# Ranking variants of a minibinder against a Vogesella DUF2218 protein

The target was a DUF2218 domain-containing protein from Vogesella.

Target sequence: MIHYHALVATPHAGTYLFKLCKHFARKVPVEFDAQRGQVCFPYGNCVLESDAAGLRLRSSGESLAQVQQVMAVLDSHLALITRQAPLQIVWQPD

Starting binder sequence: SEEEEDSEFELSPRRERDADALFDLIFRWIAMGNAATFMRRTAEYFARHGGRLEVAGLERYLNQ

Folding the sequences together gives this model.
């Protein structure tokens, strides 16, 4: 299992977590609350956490290609939600 | 037409439709191609458009 993580520094982490998780729950299995969410894509998982430092993301998959698919979904959807340049997610391997 | 403003915890109906279209676009491109290519082309699109995402615009860009 390959893991990548990121911290998106923002005062809006809780809002973004909720919006992302509510949206994804219409498409794939999701469990979430005000501080944490887990999104189960067909190709991997993403765990979202909100705290004072911002929105923490952990993406995982069985191959590099799979974890990159998860990361691509998070990159694009966060950009859509924020509509601001650039809340670019900087992913780092675990 | 629909109000663009989200609530505190929900996307507006218009933005929810945009997010649905984006999810489906990603599925098609990633399932058929390379996720790294999609991420790179999307970053190029953001740079070209001041960090903004319009799903129809991104789709046109990817199809060039």
């Amino acid at each position: 299992m390959i893991h990548y993580h990121a911290l998106v520094a923002t005062p809006h982490a809780g809002t973004y977590l909720f919006k992302l998780c509510k949206h994804f729950a219409r498409k794939v299995p999701v469990e979430f609350d005000a501080q944490r969410g887990q999104v189960c894509f067909p190709y991997g998982n993403c765990v979202l956490e909100s705290d004072a430092a911002g929105l923490r993301l952990r993406s995982s998959g069985e191959s590099l290609a799979q974890v990159q698919q998860v990361m691509a979904v998070l990159d694009s959807h966060l950009a859509l939600i924020t509509r601001q340049a650039p809340l670019q997610i900087v992913w780092q391997p675990d | 037409s629909e109000e663009e403003e989200d609530s505190e915890f929900e996307l507006s109906p218009r933005r929810e439709r945009d997010a649905d279209a984006l999810f489906d676009l990603i599925f098609r491109w990633i399932a058929m191609g390379n996720a790294a290519t999609f991420m790179r082309r999307t970053a190029e699109y953001f740079a070209r458009h001041g960090g903004r995402l319009e799903v129809a615009g991104l789709e046109r860009y990817l199809n060039q």

Every structure and every effect on binding described here was a computational prediction, and none was measured.

## Round 1: F27H

When F27H went into the binder, predicted affinity for the target rose sharply. The phenylalanine, on the binder's first helix, had found no consistent partner, whereas histidine lay against target Y43 and hydrogen-bonded to it. Nearby, binder I26 reached target A72, while binder F23 left target F41 and binder D24 lost its salt bridge to target K27. The likely advantage was a ring that could both rest on a tyrosine and offer it a polar partner. The variant replaced the starting design as the incumbent.

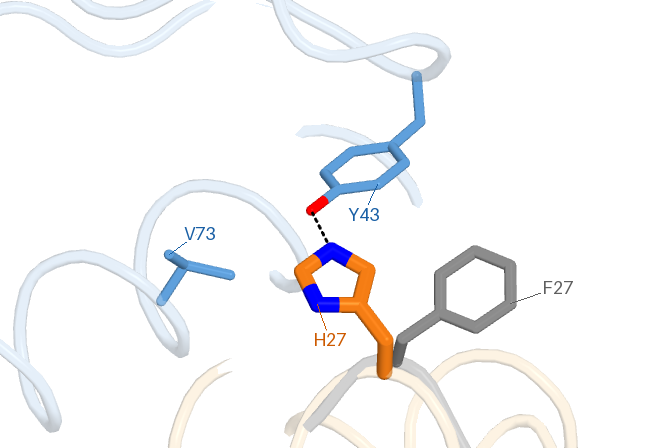
The F27H edit, with the old side chain in gray, the new one in orange, and target Y43 and V73 in blue. Here and below, any dashes link polar atoms that lie close in one sampled model; the discussion ignores those that don't recur across predictions.

## Round 2: R15M

The R15M variant was predicted to engage the target about as strongly as the incumbent did. On the first helix, arginine had hydrogen-bonded to the backbone of target L80 and I81, but had also held its positive charge close to target R83. Methionine gave up those bonds and leaned on L80 and R83. Relief from the repulsion may have offset the lost bonds. The incumbent kept R15.

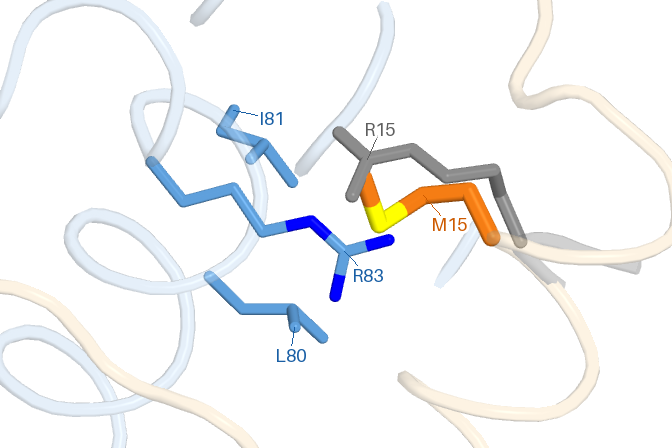
R15M beside target L80, I81 and R83.

## Round 3: H27M

Adding H27M made the modelled binding weaker. Methionine still touched target Y43, but the hydrogen bond disappeared, as did the contact between binder I26 and target A72. The salt bridge from binder D24 to target K27 returned without making up the difference. With phenylalanine and methionine both behind histidine, the polar interaction with the tyrosine seemed to matter more than hydrophobic bulk. H27 stayed.

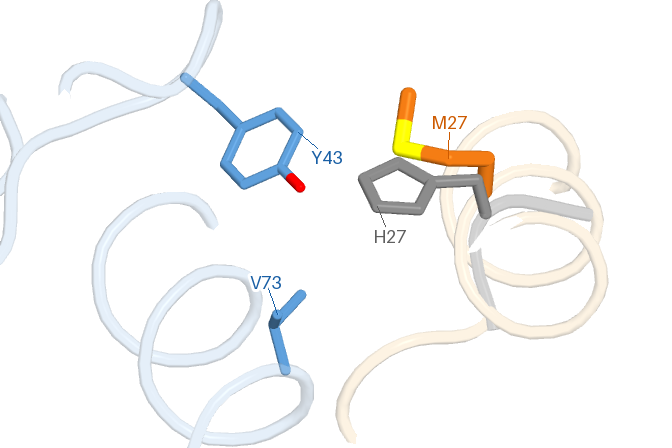
H27M with target Y43 and V73.

## Round 4: I26V

With I26V present, the binder's predicted hold on the target tightened. This first-helix position sat against target A72 and V73 both before and after, so the contacts did not explain the gain. Valine keeps the beta branch of isoleucine with one carbon fewer, and it may simply have fitted a close-set part of the interface more comfortably. The new incumbent carried I26V/F27H.

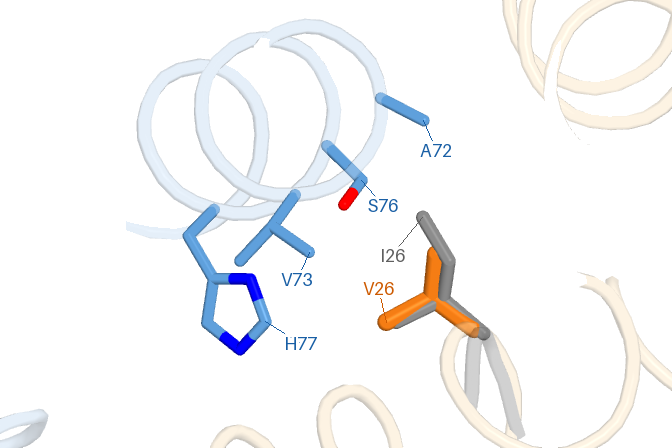
I26V facing target A72, V73, S76 and H77.

## Round 5: E10R

As for E10R, it left predicted affinity about where it was. The glutamate, in the loop ahead of the binder's first helix, had rested against target K22 and formed a salt bridge with it. Arginine lost that pairing and only grazed target K19. That even a charge reversal was tolerated suggested the bridge contributed little, as is common when water competes for the charges. The edit was not kept.

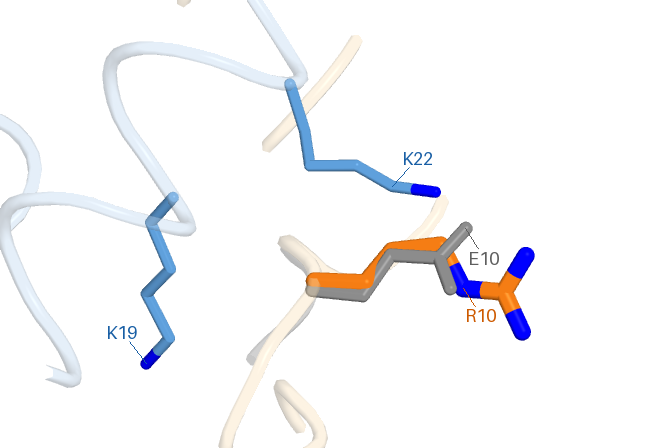
E10R near target K19 and K22.

## Round 6: E16Q

E16Q was expected to leave the strength of the complex essentially unchanged. Glutamine preserved this first-helix residue's hydrogen bond to target H23 and its contact with target R26, but, being neutral, could not keep the salt bridge to R26. The backbone hydrogen bond between binder A19 and target H77 also went. Neither lost interaction appeared essential, and the incumbent stood.

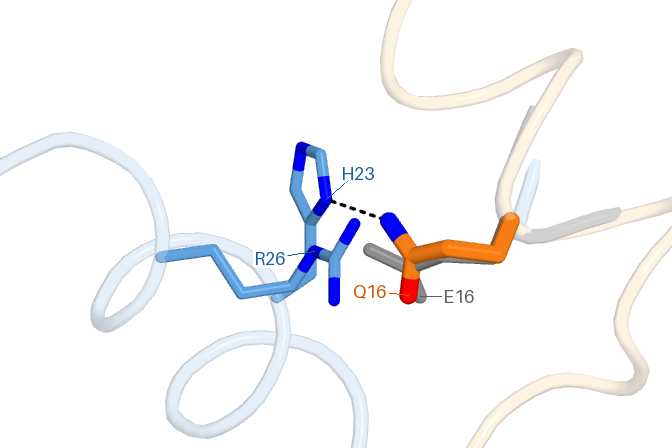
E16Q alongside target H23 and R26.

## Round 7: F23W

When F23W was put into the binder, computed affinity held steady. From the first helix, phenylalanine had nestled among target F24, K27 and H77. Tryptophan kept those neighbors and extended to target V28, F41 and V73. There was evidently room for the larger ring, but the contacts did not show why its wider reach brought no benefit. F23 remained.

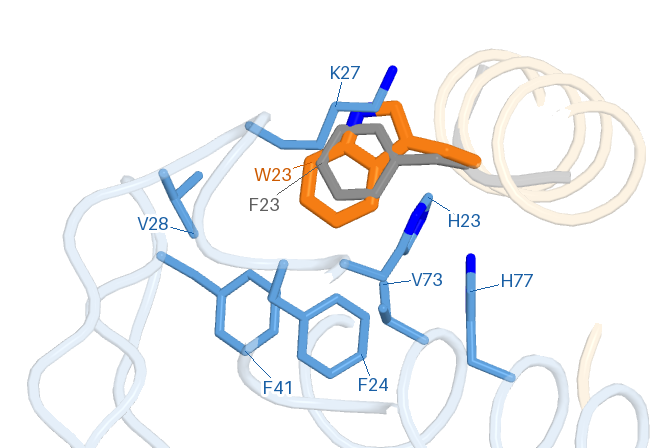
F23W among target H23, F24, K27, V28, F41, V73 and H77.

## Round 8: F38N

The F38N variant was predicted to engage the target far less strongly than the incumbent did. Phenylalanine, on the binder's second helix, had lain against target S76, and asparagine made no lasting contact at all. The losses spread: binder V26 came off target A72, binder A35 off target Q69, and binder M39 off target M71. M39 met target D75 instead, and binder D24 paired with target K27.

The aromatic ring probably helped seat both binder helices against the target, a job that a small polar amide would do poorly. The edit was dropped.

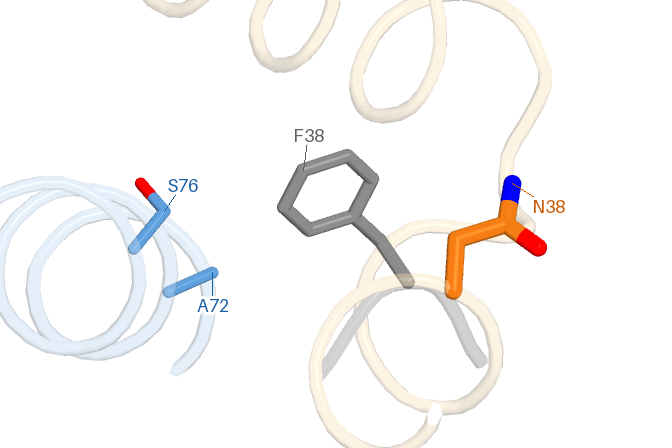
F38N opposite target A72 and S76.

## Round 9: F46R

Adding F46R made the predicted binding tighter. This second-helix phenylalanine had touched target A79 and P86. Arginine kept A79, let go of P86, and hydrogen-bonded to target Q88 and the backbone of target L87. Binder L53 also shifted from target L80 to target S76 and A79, while binder V55 took over at L80.

Arginine plausibly suited this spot because its aliphatic stem could cover the alanine while its tip donated hydrogen bonds to the adjoining target loop. The incumbent became I26V/F27H/F46R.

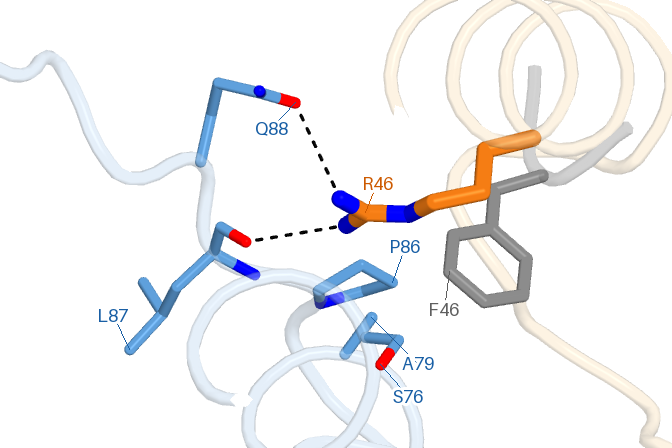
F46R with target S76, A79, P86, L87 and Q88.

## Round 10: D6A

With D6A in place, the binder's modelled grip stayed much the same. Aspartate, in the N-terminal loop, had lain beside target K19 in a salt bridge, and alanine had no persistent contact with the target. As at binder position 10, an ion pair made by this loop looked dispensable. The incumbent retained D6.

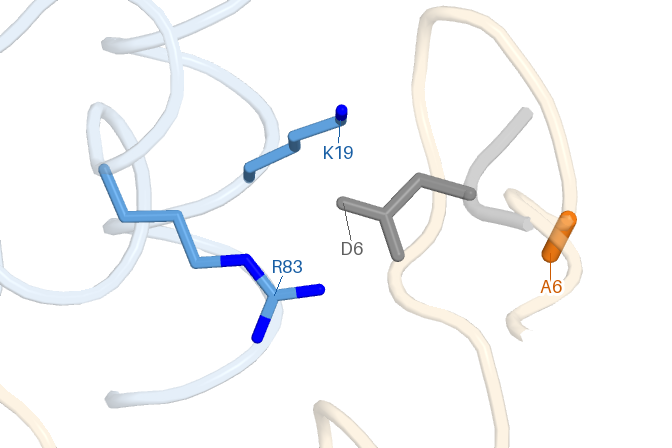
D6A shown with target K19 and R83.

## Round 11: F23D

F23D, for its part, made no real difference to predicted affinity. The ring's packing against target F24, K27 and H77 gave way to hydrogen bonds with target H23 and H77 and a salt bridge with K27. Binder A35 picked up target Q68, and binder A19 lost its backbone hydrogen bond to target H77. This patch offered both nonpolar surface and polar partners, so one kind of interaction may have stood in for the other. The edit was not carried forward.

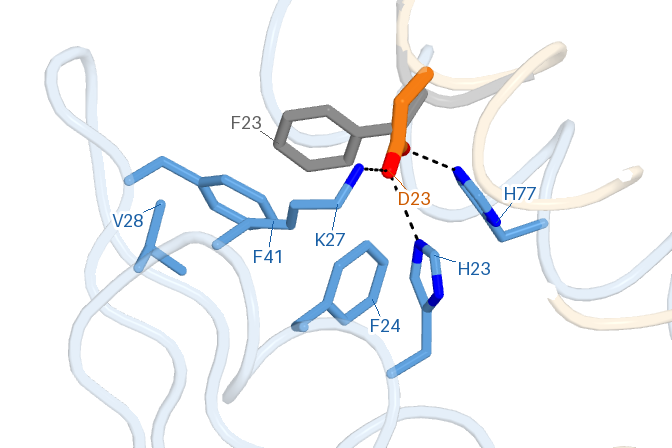
F23D amid target H23, F24, K27, V28, F41 and H77.

## Round 12: E16D

E16D was expected to leave the complex about as stable as before. Aspartate kept the charge but, one methylene shorter, lost the hydrogen bond to target H23 and both the packing and the salt bridge with target R26. In the binder's N-terminal loop, D6 lost its bridge to target K19, and F9 and E10 no longer lay against target F18 and K22, respectively. Such tolerance implied that this whole flank bore little load. E16 stayed.

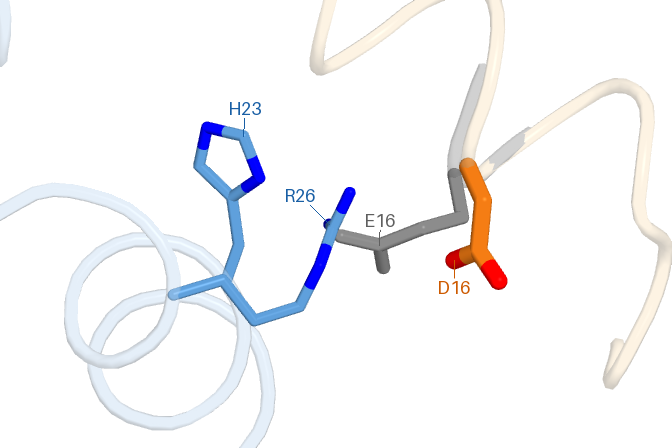
E16D next to target H23 and R26.

## Round 13: R52V

When R52V was introduced, predicted affinity was largely unmoved. Arginine, in the loop after the binder's second helix, had hydrogen-bonded to the backbone of target R83. Valine has no side-chain donor and merely brushed target R83 and P86. The bond apparently added little, and the incumbent was unchanged.

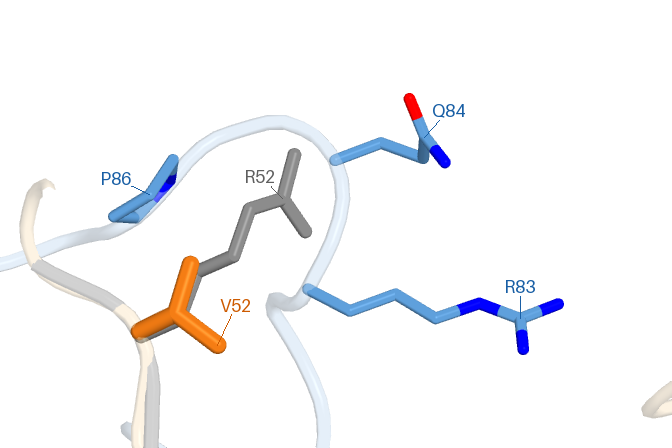
R52V by target R83, Q84 and P86.

## Round 14: D6E

The D6E variant bound about as strongly as the incumbent in the prediction. The longer acid preserved the salt bridge to target K19, though it no longer lay closely against the lysine. Since alanine had removed the bridge at no evident cost, it made sense that altering its reach mattered little. The edit was set aside.

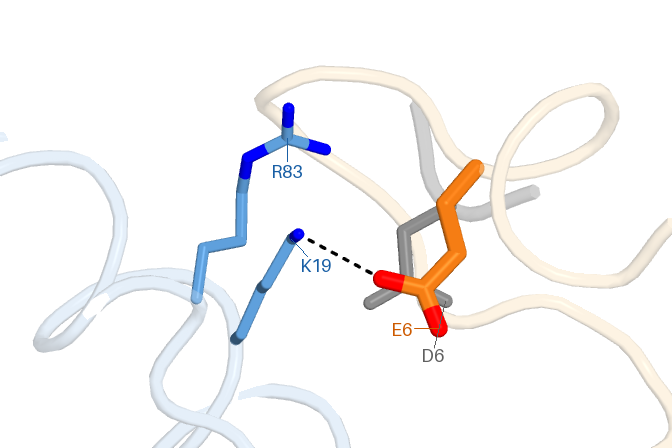
D6E with target K19 and R83.

## Round 15: E8D

Adding E8D made computed binding no different to speak of. Either acid at this position in the binder's N-terminal loop made only glancing contact with target T15 and K19. Shortening the side chain therefore seemed to have little to disturb, and the incumbent kept E8.

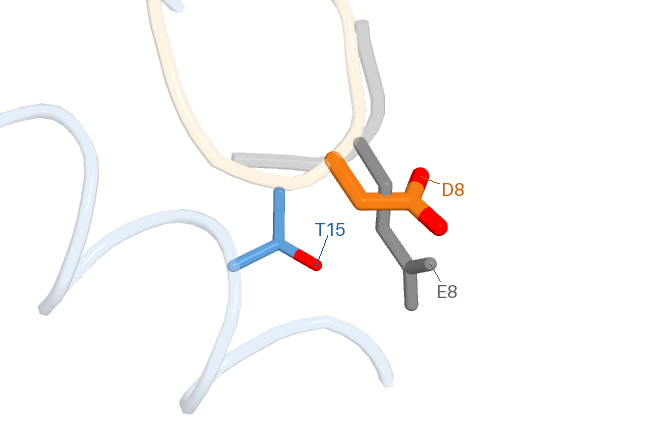
E8D near target T15.

## Round 16: F23W

With F23W present, this time in a binder carrying R46, the predicted hold again stayed level. As in round 7, tryptophan added target V28, F41 and V73 to the phenylalanine's contacts with target F24, K27 and H77. Covering more of this patch had now gone unrewarded in both backgrounds, and F23 was retained.

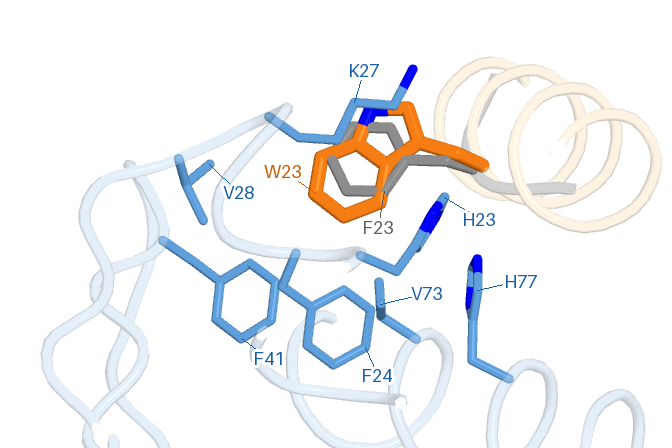
F23W surrounded by target H23, F24, K27, V28, F41, V73 and H77.

## Round 17: V26H

As for V26H, it greatly weakened predicted affinity. Histidine still met target A72 and V73 and added a hydrogen bond to target S76, while binder H27 gained target V73 and binder D24 bridged to target K27. However, binder F38 parted from target S76, binder M39 left target M71, and binder A19 lost its backbone hydrogen bond to target H77.

A bulky polar ring probably crowded this site and unsettled the second helix. That reading fitted the order at position 26, with valine ahead of isoleucine and far ahead of histidine. V26 stayed.

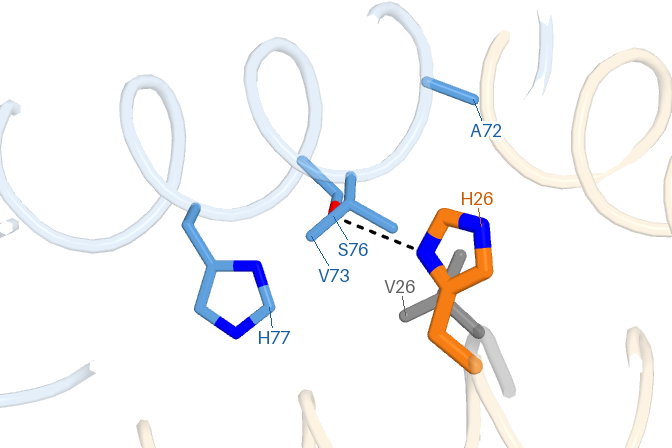
V26H against target A72, V73, S76 and H77.

## Round 18: R46K

R46K was expected to leave the strength of the complex about the same. Lysine kept the contact with target A79 but made neither hydrogen bond, to target Q88 or to the backbone of target L87. Those bonds were thus unlikely to be the main reason for the gain in round 9. What arginine and lysine share, a flexible stem ending in a positive charge, offered a better explanation. The incumbent kept R46.

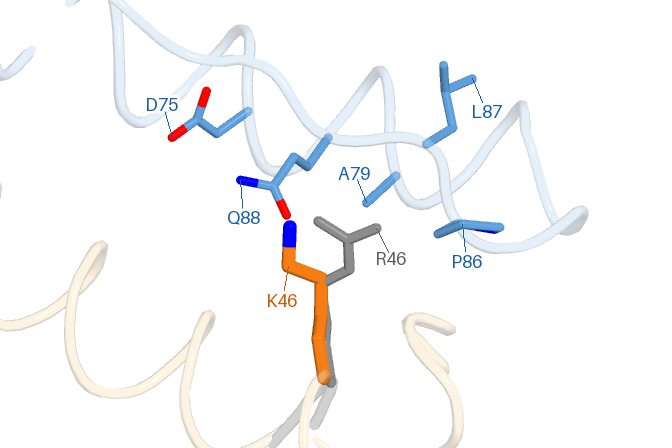
R46K beside target D75, A79, P86, L87 and Q88.

## Round 19: E10W

When E10W went into the binder, predicted affinity held. The packing and salt bridge with target K22 were lost, and tryptophan only skimmed target K19, much as arginine had. An acid, a base and a large aromatic had all fared alike, which suggested that the target asked little of this loop position. The edit was not adopted.

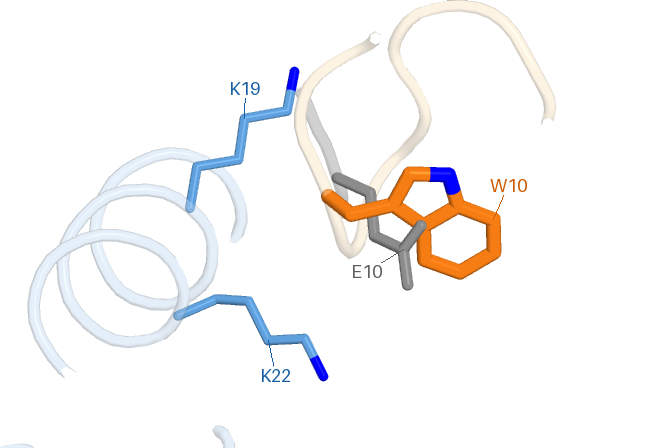
E10W with target K19 and K22.

## The best design and what the predictions favored

The best design was I26V/F27H/F46R, the incumbent since round 9. It was predicted to bind far better than the starting design, and its interface was modelled with confidence.

Final binder sequence: SEEEEDSEFELSPRRERDADALFDLVHRWIAMGNAATFMRRTAEYRARHGGRLEVAGLERYLNQ

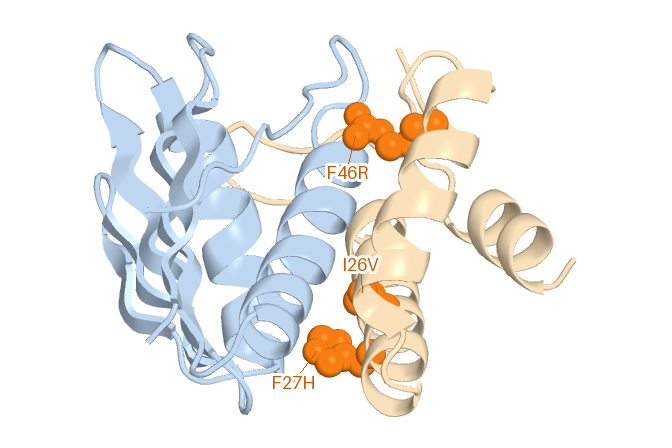
The whole final complex, with the target in pale blue, the binder in pale orange, and the side chains changed by I26V/F27H/F46R as orange spheres.

Among the binder positions tested, 26, 27, 38 and 46 carried the predicted interface. The predictions favored a compact hydrophobic residue, valine, at 26 against target A72 and V73, and a histidine at 27 that could both touch and hydrogen-bond to target Y43. They favored keeping phenylalanine at 38 over target S76, and placing a long, positively charged side chain, arginine or lysine, at 46 beside target A79.

Binder position 23 accepted either a large aromatic or an acid, and the edits tried at 6, 8, 10, 15, 16 and 52 made little difference individually. The things to avoid were a bulky polar ring at 26, a purely hydrophobic side chain at 27 and a small polar one at 38. A new hydrogen bond or salt bridge did not rescue predicted binding in the variants that lost packing along the target helix from M71 to S76.